Researcher: The target is a bacterial nuclear transport factor 2 family protein.

Target sequence: MSNAPTEIANLLYTYARLVDSGDYAGIGRLFAHARLTAEHSDMDVRGEADIAAHYGRTTRLYPDTRTPKTKHVMTNTIIEVDEDAGTATCNAYYTVFQATEALPLQPIITGRYEDRFERVDGRWRYTEKKFFVDQLGDLSQHLLPAAALGDD

Starting binder: MKYYAEVIVLGKVYINPITESAYKSERMRALLRKLLIQLVAKAYGDEASQSDVKVRFTDADGNAVDSDDDAEPDGGSVRIEAAEPQFSF

Structure prediction before any mutation:
């Protein structure tokens, strides 16, 4: 019998597996009832299709592997569950590693997630993922210029 | 009040809106500076290096904080309205 902390941790790890496999449509489905927000901006991206498109516009997929060539590593998770309210939080550290032909294997960024969840029909799902950036490495092989310059 | 990260490269100034909290945070300005320099230089390829990209943080009244030493746009620079930087990791 799974419990709420385990189910919530698996949702966090599902995000890591989806992004590292380049499954941006799957990310949209994972966050179908959620919003993506950030400490650094007024970002508020919602909706399965819009979330998938957000990753497609901002996060490079390499044609040979159809992935971003990253490995997300989540650590130091603290999960708090309010069983009566059917809500929960997961605060975690993340480190993203990348290796490309132009970039030796290295960490490219560290940061934090402050994630929120709800239970509906006995199953937990995301309601928010909030991104915090702490340390920057070399992001030139990962982010697309549209993330900074937009289309205009 | 509105706040901006202005990215100056090769006669162009990209005017990126940012939040008040990002503008007022030394840590967030340092993070945005590094990120914008990397991405803008990448977009210019062989035409510009990271050292060709300058950043200044401004408000609607024209005040500036944490400008690079020579981050004053020339009077002939082309000003380009850009989007708020948005990143998901």
């Amino acid at each position: 019998m799974s419990n709420a902390p385990t189910e919530i941790a698996n949702l966090l790890y599902t995000y890591a597996r989806l992004v590292d496999s380049g499954d941006y449509a799957g990310i949209g489905r994972l966050f179908a009832h959620a919003r993506l927000t950030a400490e650094h901006s007024d970002m508020d991206v919602r909706g399965e299709a819009d979330i998938a498109a957000h990753y497609g516009r901002t996060t490079r997929l390499y044609p040979d592997t159809r992935t971003p060539k990253t490995k997300h590593v989540m650590t130091n998770t603290i999960i708090e569950v309010d069983e009566d309210a059917g809500t929960a939080t997961c605060n975690a550290y993340y480190t993203v590693f990348q290796a490309t032909e132009a970039l030796p294997l290295q960490p490219i960024i560290t940061g934090r997630y402050e994630d929120r969840f709800e239970r509906v029909d006995g199953r937990w799902r995301y309601t928010e993922k909030k991104f915090f950036v702490d340390q920057l490495g070399d992001l030139s092989q990962h982010l697309l210029p549209a993330a900074a310059l937009g289309d205009d | 009040m509105k706040y901006y990260a202005e990215v100056i490269v090769l006669g162009k100034v990209y005017i990126n809106p940012i939040t008040e909290s990002a503008y007022k945070s030394e840590r967030m300005r340092a993070l945005l500076r590094k990120l914008l320099i990397q991405l803008v230089a990448k977009a210019y390829g062989d035409e510009a290096s990271q050292s060709d990209v300058k950043v200044r943080f401004t408000d609607a009244d024209g005040n500036a904080v944490d400008s690079d030493d020579d981050a004053e746009p020339d009077g002939g620079s082309v000003r380009i309205e850009a989007a708020e930087p948005q990143f998901s990791f």

Modeller: All structures and binding outcomes here are computed predictions, not measurements.

Researcher: Which binds more tightly, the starting binder or a variant with A to G at position 22 and Q to N at position 38?

Modeller: The starting binder, by a wide predicted margin, so it remains the incumbent. In its second helix, Q38 hydrogen-bonds to the backbone of target G137 and L139, while the shorter N38 just rests against target S140. Glycine may also destabilize the first helix, so either substitution could be responsible.

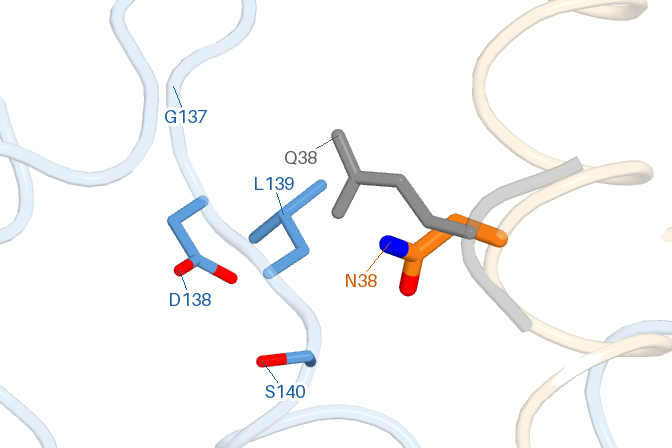
Q to N at position 38 near target G137, L139 and S140, with the old side chain gray, the new orange and target residues blue. Here and below, any dashes link polar atoms that lie close in one sampled model; the description keeps to bonds found in a majority of the models.

Researcher: Does S to A at position 88 weaken the interaction?

Modeller: No, predicted binding is essentially unaffected. This tail residue loses its hydrogen bond to target H54 but still contacts target Y55 and F131, suggesting the bond is dispensable.

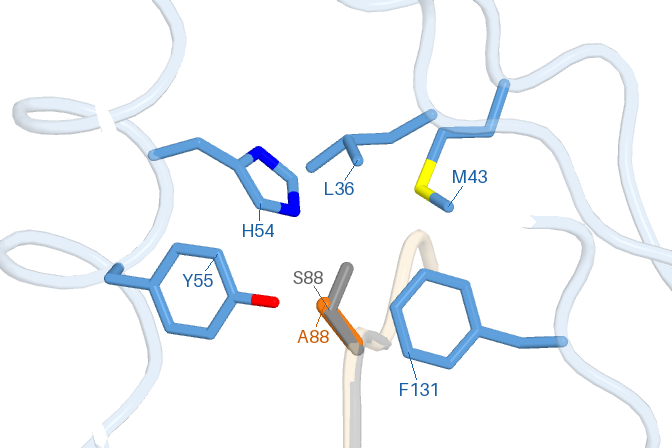
S to A at position 88, near target H54, Y55 and F131.

Researcher: Is L to F at position 35, with E to H at position 84, an improvement?

Modeller: No, a predicted step backward. Helix residue 35 shifts from target L136 to L139, L143 and A148. Loop residue 84 trades target S41 and D42, including a hydrogen bond, for M43. Either shift could be costly.

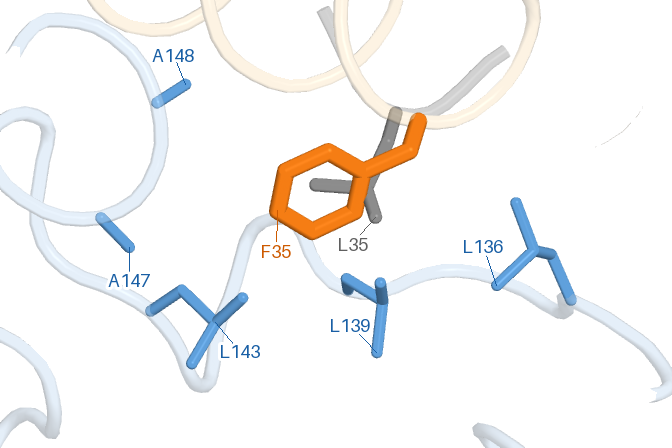
L to F at position 35, near target L136, L139, L143 and A148.

Researcher: After P to N at position 85 and Q to V at position 86, does binding go down?

Modeller: Yes, it is predicted to fall. In the binder's loop, N85 makes a backbone hydrogen bond to target H40, and V86 reaches target H54. However, position 86 loses its backbone bond to target A147, and binder N16 its bond to target A148, which may outweigh the gains.

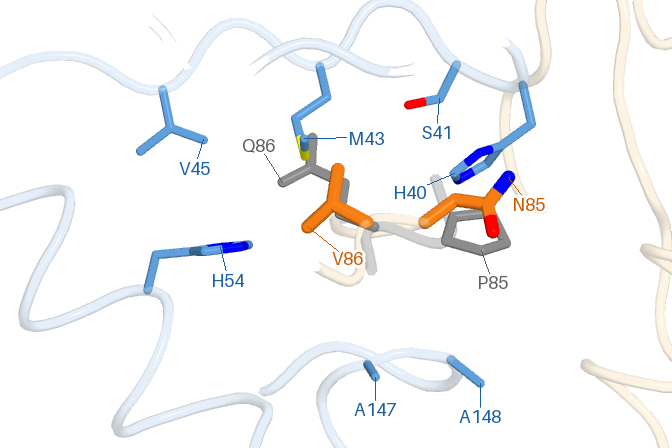
P to N at position 85 and Q to V at position 86, near target H40, M43, H54 and A147.

Researcher: Which holds tighter, the incumbent or a variant with P to L at position 85 and Q to D at position 86?

Modeller: Neither; the predictions look equivalent. Binder L85 hydrogen-bonds through its backbone to target H40 and S41, and binder D86 also bonds to S41, perhaps offsetting the lost bond to target A147.

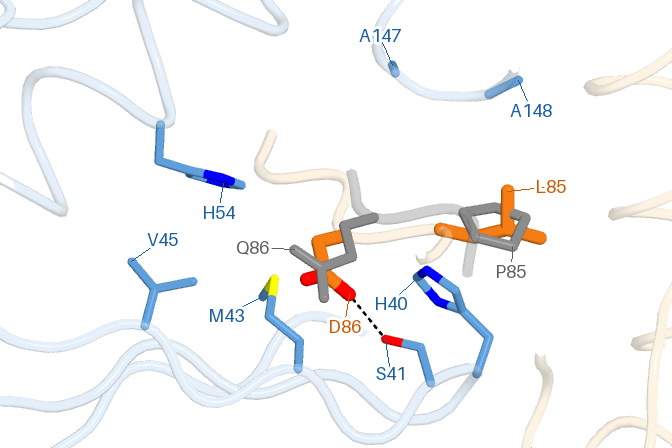
P to L at position 85 and Q to D at position 86, near target H40, S41, M43 and A147.

Researcher: Does E to V at position 81 loosen the interaction?

Modeller: Yes, modelled binding weakens. Neither residue keeps a stable target contact from this strand position, so the cause looks indirect. Elsewhere, binder N16 and L36 lose touch with target A148.

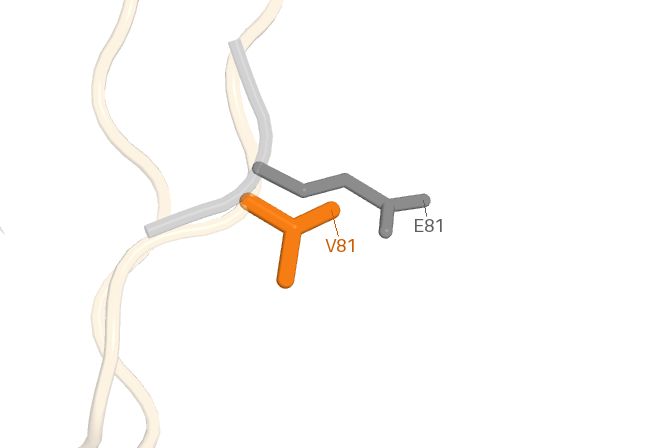
E to V at position 81, with no target residue close enough to draw.

Researcher: Does A to P at position 82 improve on the incumbent?

Modeller: No, it is predicted to be far worse. Proline sits more snugly against target L149, so the contacts don't explain the drop. Its rigid ring may restrict the binder's loop.

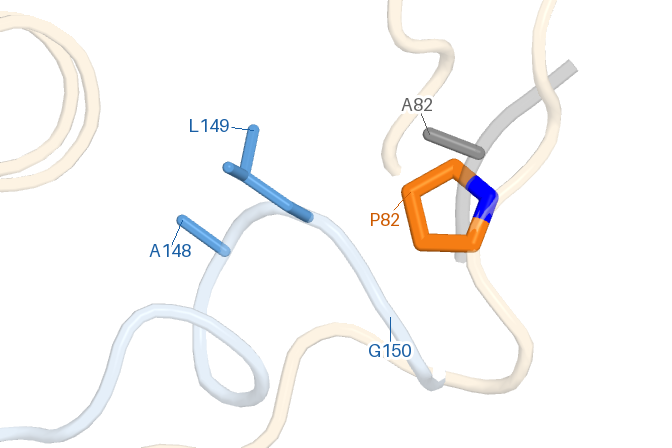
A to P at position 82, near target A148, L149 and G150.

Researcher: With N to F at position 16 and K to Q at position 42, does binding drop?

Modeller: No, predicted binding rises, and this variant becomes the incumbent. On the binder's second strand, F16 replaces a hydrogen bond with nonpolar contact against target A148 and L149. On its second helix, Q42 removes a positive charge near target R60 and hydrogen-bonds to the backbone of target S140 and L143. Both are plausible gains, but neither is isolated.

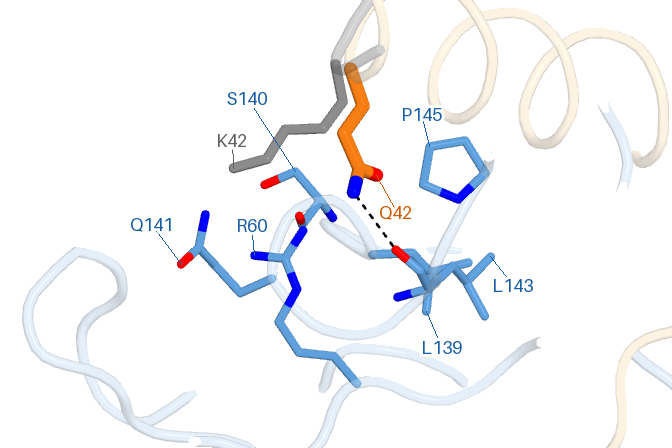
K to Q at position 42, near target R60, S140, L143 and P145.

Researcher: Compare M to F at position 28 with the incumbent: which binds more tightly?

Modeller: The variant is predicted to, and it takes over as incumbent. This helix residue gives up target E39 but keeps H40, whose ring may suit an aromatic neighbor. Binder T19 and S21 also gain hydrogen bonds to that histidine.

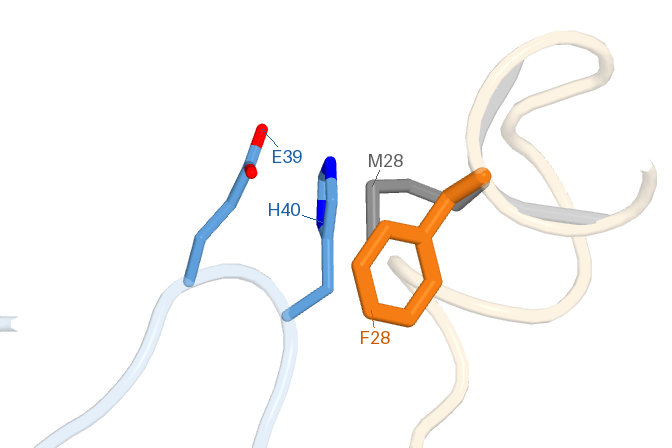
M to F at position 28, near target E39 and H40.

Researcher: Does F to M at position 28, with Q to K at position 86, weaken binding?

Modeller: Yes, the predicted interaction weakens. Binder K86 still contacts target M43, but binder T19 and S21 lose their bonds to target H40. Undoing the aromatic substitution is the likely cause, though lysine may contribute.

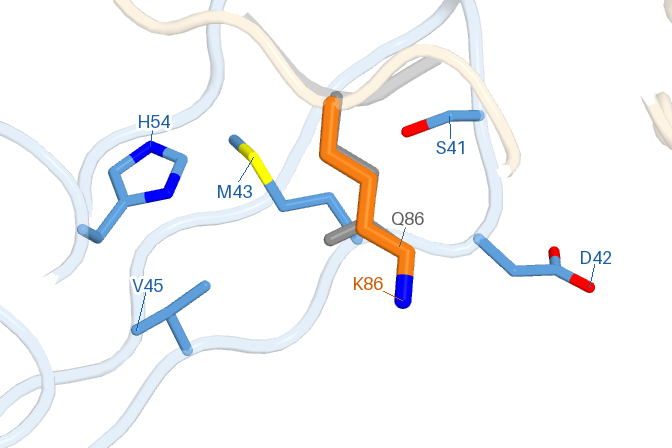
Q to K at position 86, near target S41, D42 and M43.

Researcher: Is S to D at position 25 an improvement?

Modeller: No, it is predicted to be on par. Serine in this binder loop only grazes target H40, whereas aspartate hydrogen-bonds to it. Another partner for that well-engaged histidine apparently adds little.

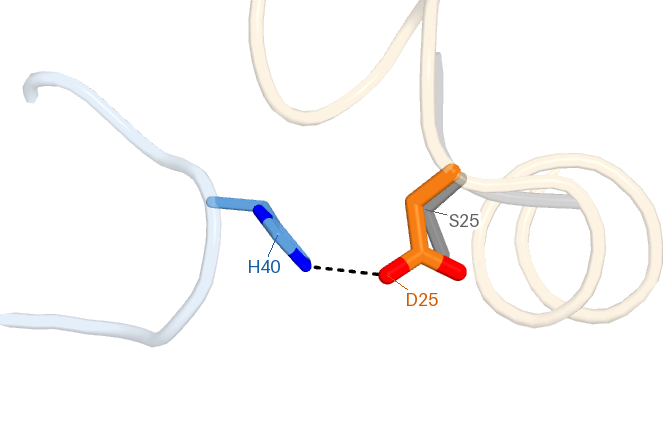
S to D at position 25, near target H40.

Researcher: After Y to K at position 14 and A to L at position 82, does binding fall?

Modeller: No, computed binding stays level. Binder K14 and K12 form salt bridges with target D152, and binder L82 meets target A148. Meanwhile, binder F16 loses target L149, so gains and losses may cancel.

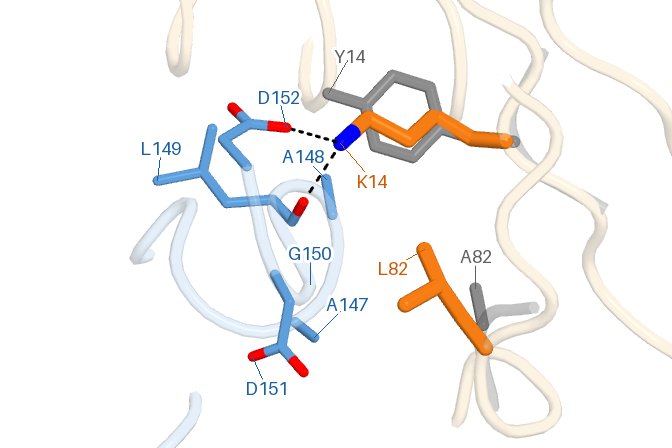
Y to K at position 14 and A to L at position 82, near target A148, L149 and D152.

Researcher: Which binds better, the incumbent or the variant with Q to H at position 86?

Modeller: Neither, according to the predictions. Both side chains lie against target M43, and the other contacts hold.

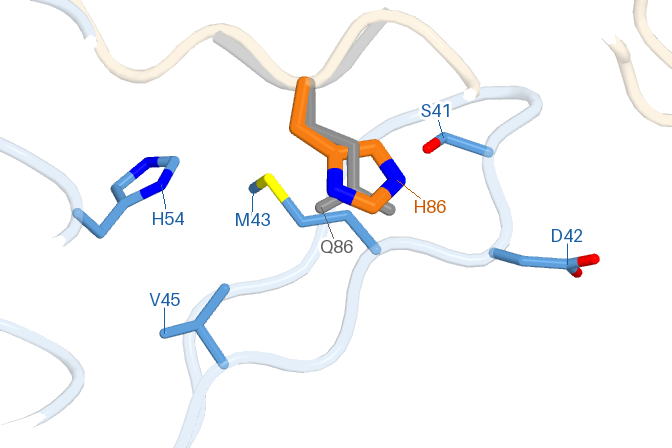
Q to H at position 86, near target M43, V45 and H54.

Researcher: Does F to Y at position 28 weaken the interaction?

Modeller: No, it is expected to be about as strong. Tyrosine keeps the contact with target H40, consistent with the aromatic ring being what matters.

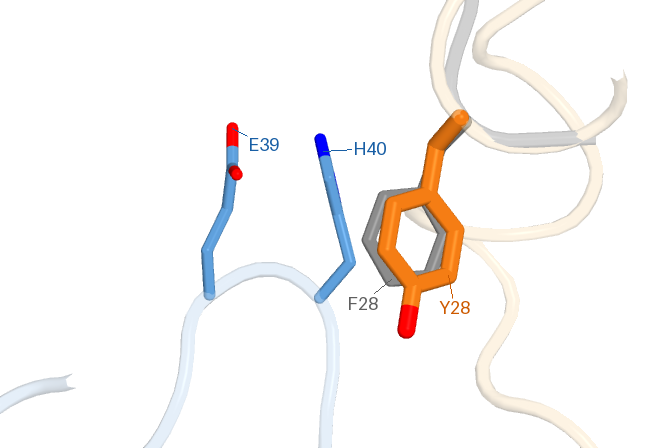
F to Y at position 28, near target E39 and H40.

Researcher: Is Q to A at position 42 a step forward?

Modeller: No, predicted binding is much the same. Alanine retains target P145 but loses the hydrogen bonds to target S140 and L143. The earlier gain therefore probably owes more to binder F16, to removing the lysine, or to both.

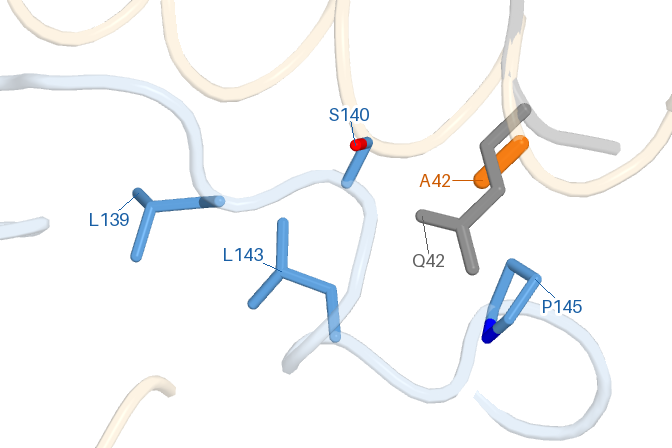
Q to A at position 42, near target S140, L143 and P145.

Researcher: With T to S at position 19 and F to M at position 28, does binding decline?

Modeller: Yes, it is predicted to. In the binder's loop, S19 keeps target S41 but loses H40 and D42, and binder S21 also leaves H40. Methionine again accompanies a looser hold on that histidine, so serine's own share is unclear.

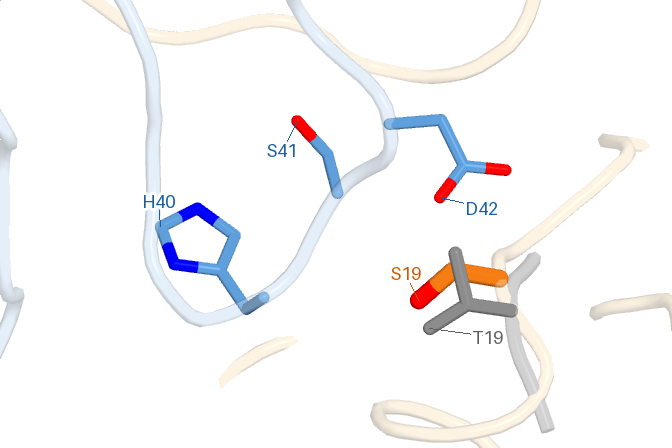
T to S at position 19, near target H40, S41 and D42.

Researcher: Which is tighter, the incumbent or a variant with K to V at position 34 and S to I at position 88?

Modeller: They are modelled as equivalent. Binder V34 settles against target L136. Binder I88 trades the hydrogen bond to target H54 for wider contact across M43, H54, Y55 and F131, again suggesting the hydroxyl is optional.

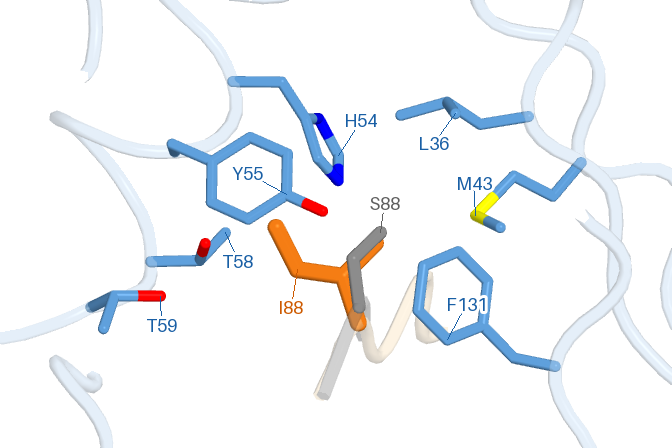
S to I at position 88, near target M43, H54, Y55 and F131.

Researcher: Which design is best overall?

Modeller: The incumbent, carrying N to F at position 16, M to F at position 28 and K to Q at position 42. It is predicted to bind far better than the start, with a confidently modelled interface.

Final binder: MKYYAEVIVLGKVYIFPITESAYKSERFRALLRKLLIQLVAQAYGDEASQSDVKVRFTDADGNAVDSDDDAEPDGGSVRIEAAEPQFSF

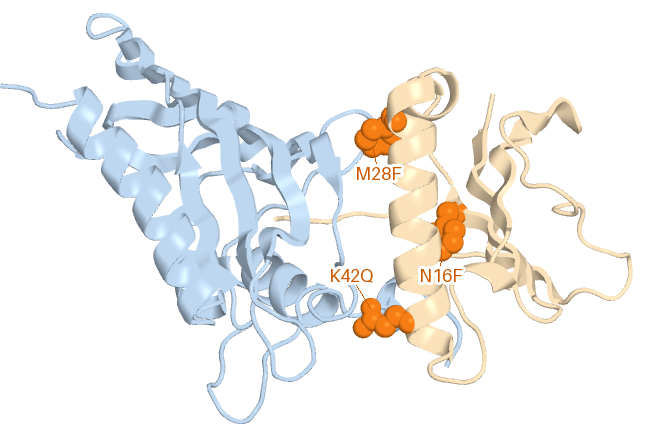
The final complex, with the target pale blue, the binder pale orange and the substituted side chains as orange spheres.

Researcher: What does this target want from a binder?

Modeller: The predictions most clearly favor an aromatic residue at binder position 28 against target H40, with binder T19 and S21 hydrogen-bonding to the same histidine. They also favor nonpolar F16 by target L149, combined with a neutral residue at position 42 near target R60.

The binder's second helix lays L31 and L35 against target L136, while its Q38 reaches the target backbone. Binder R27 pairs with target E39, and binder F89 nestles among target Y94, I109, V133 and L139, though no variant tests either. Position 88 accepts serine or the nonpolar alanine and isoleucine, and extra polar contacts alone promise no gain.

The predictions argue against proline at binder position 82, valine at 81 and a return to methionine at 28. They also disfavor G22 with N38, F35 with H84, and N85 with V86, each known only as a pair.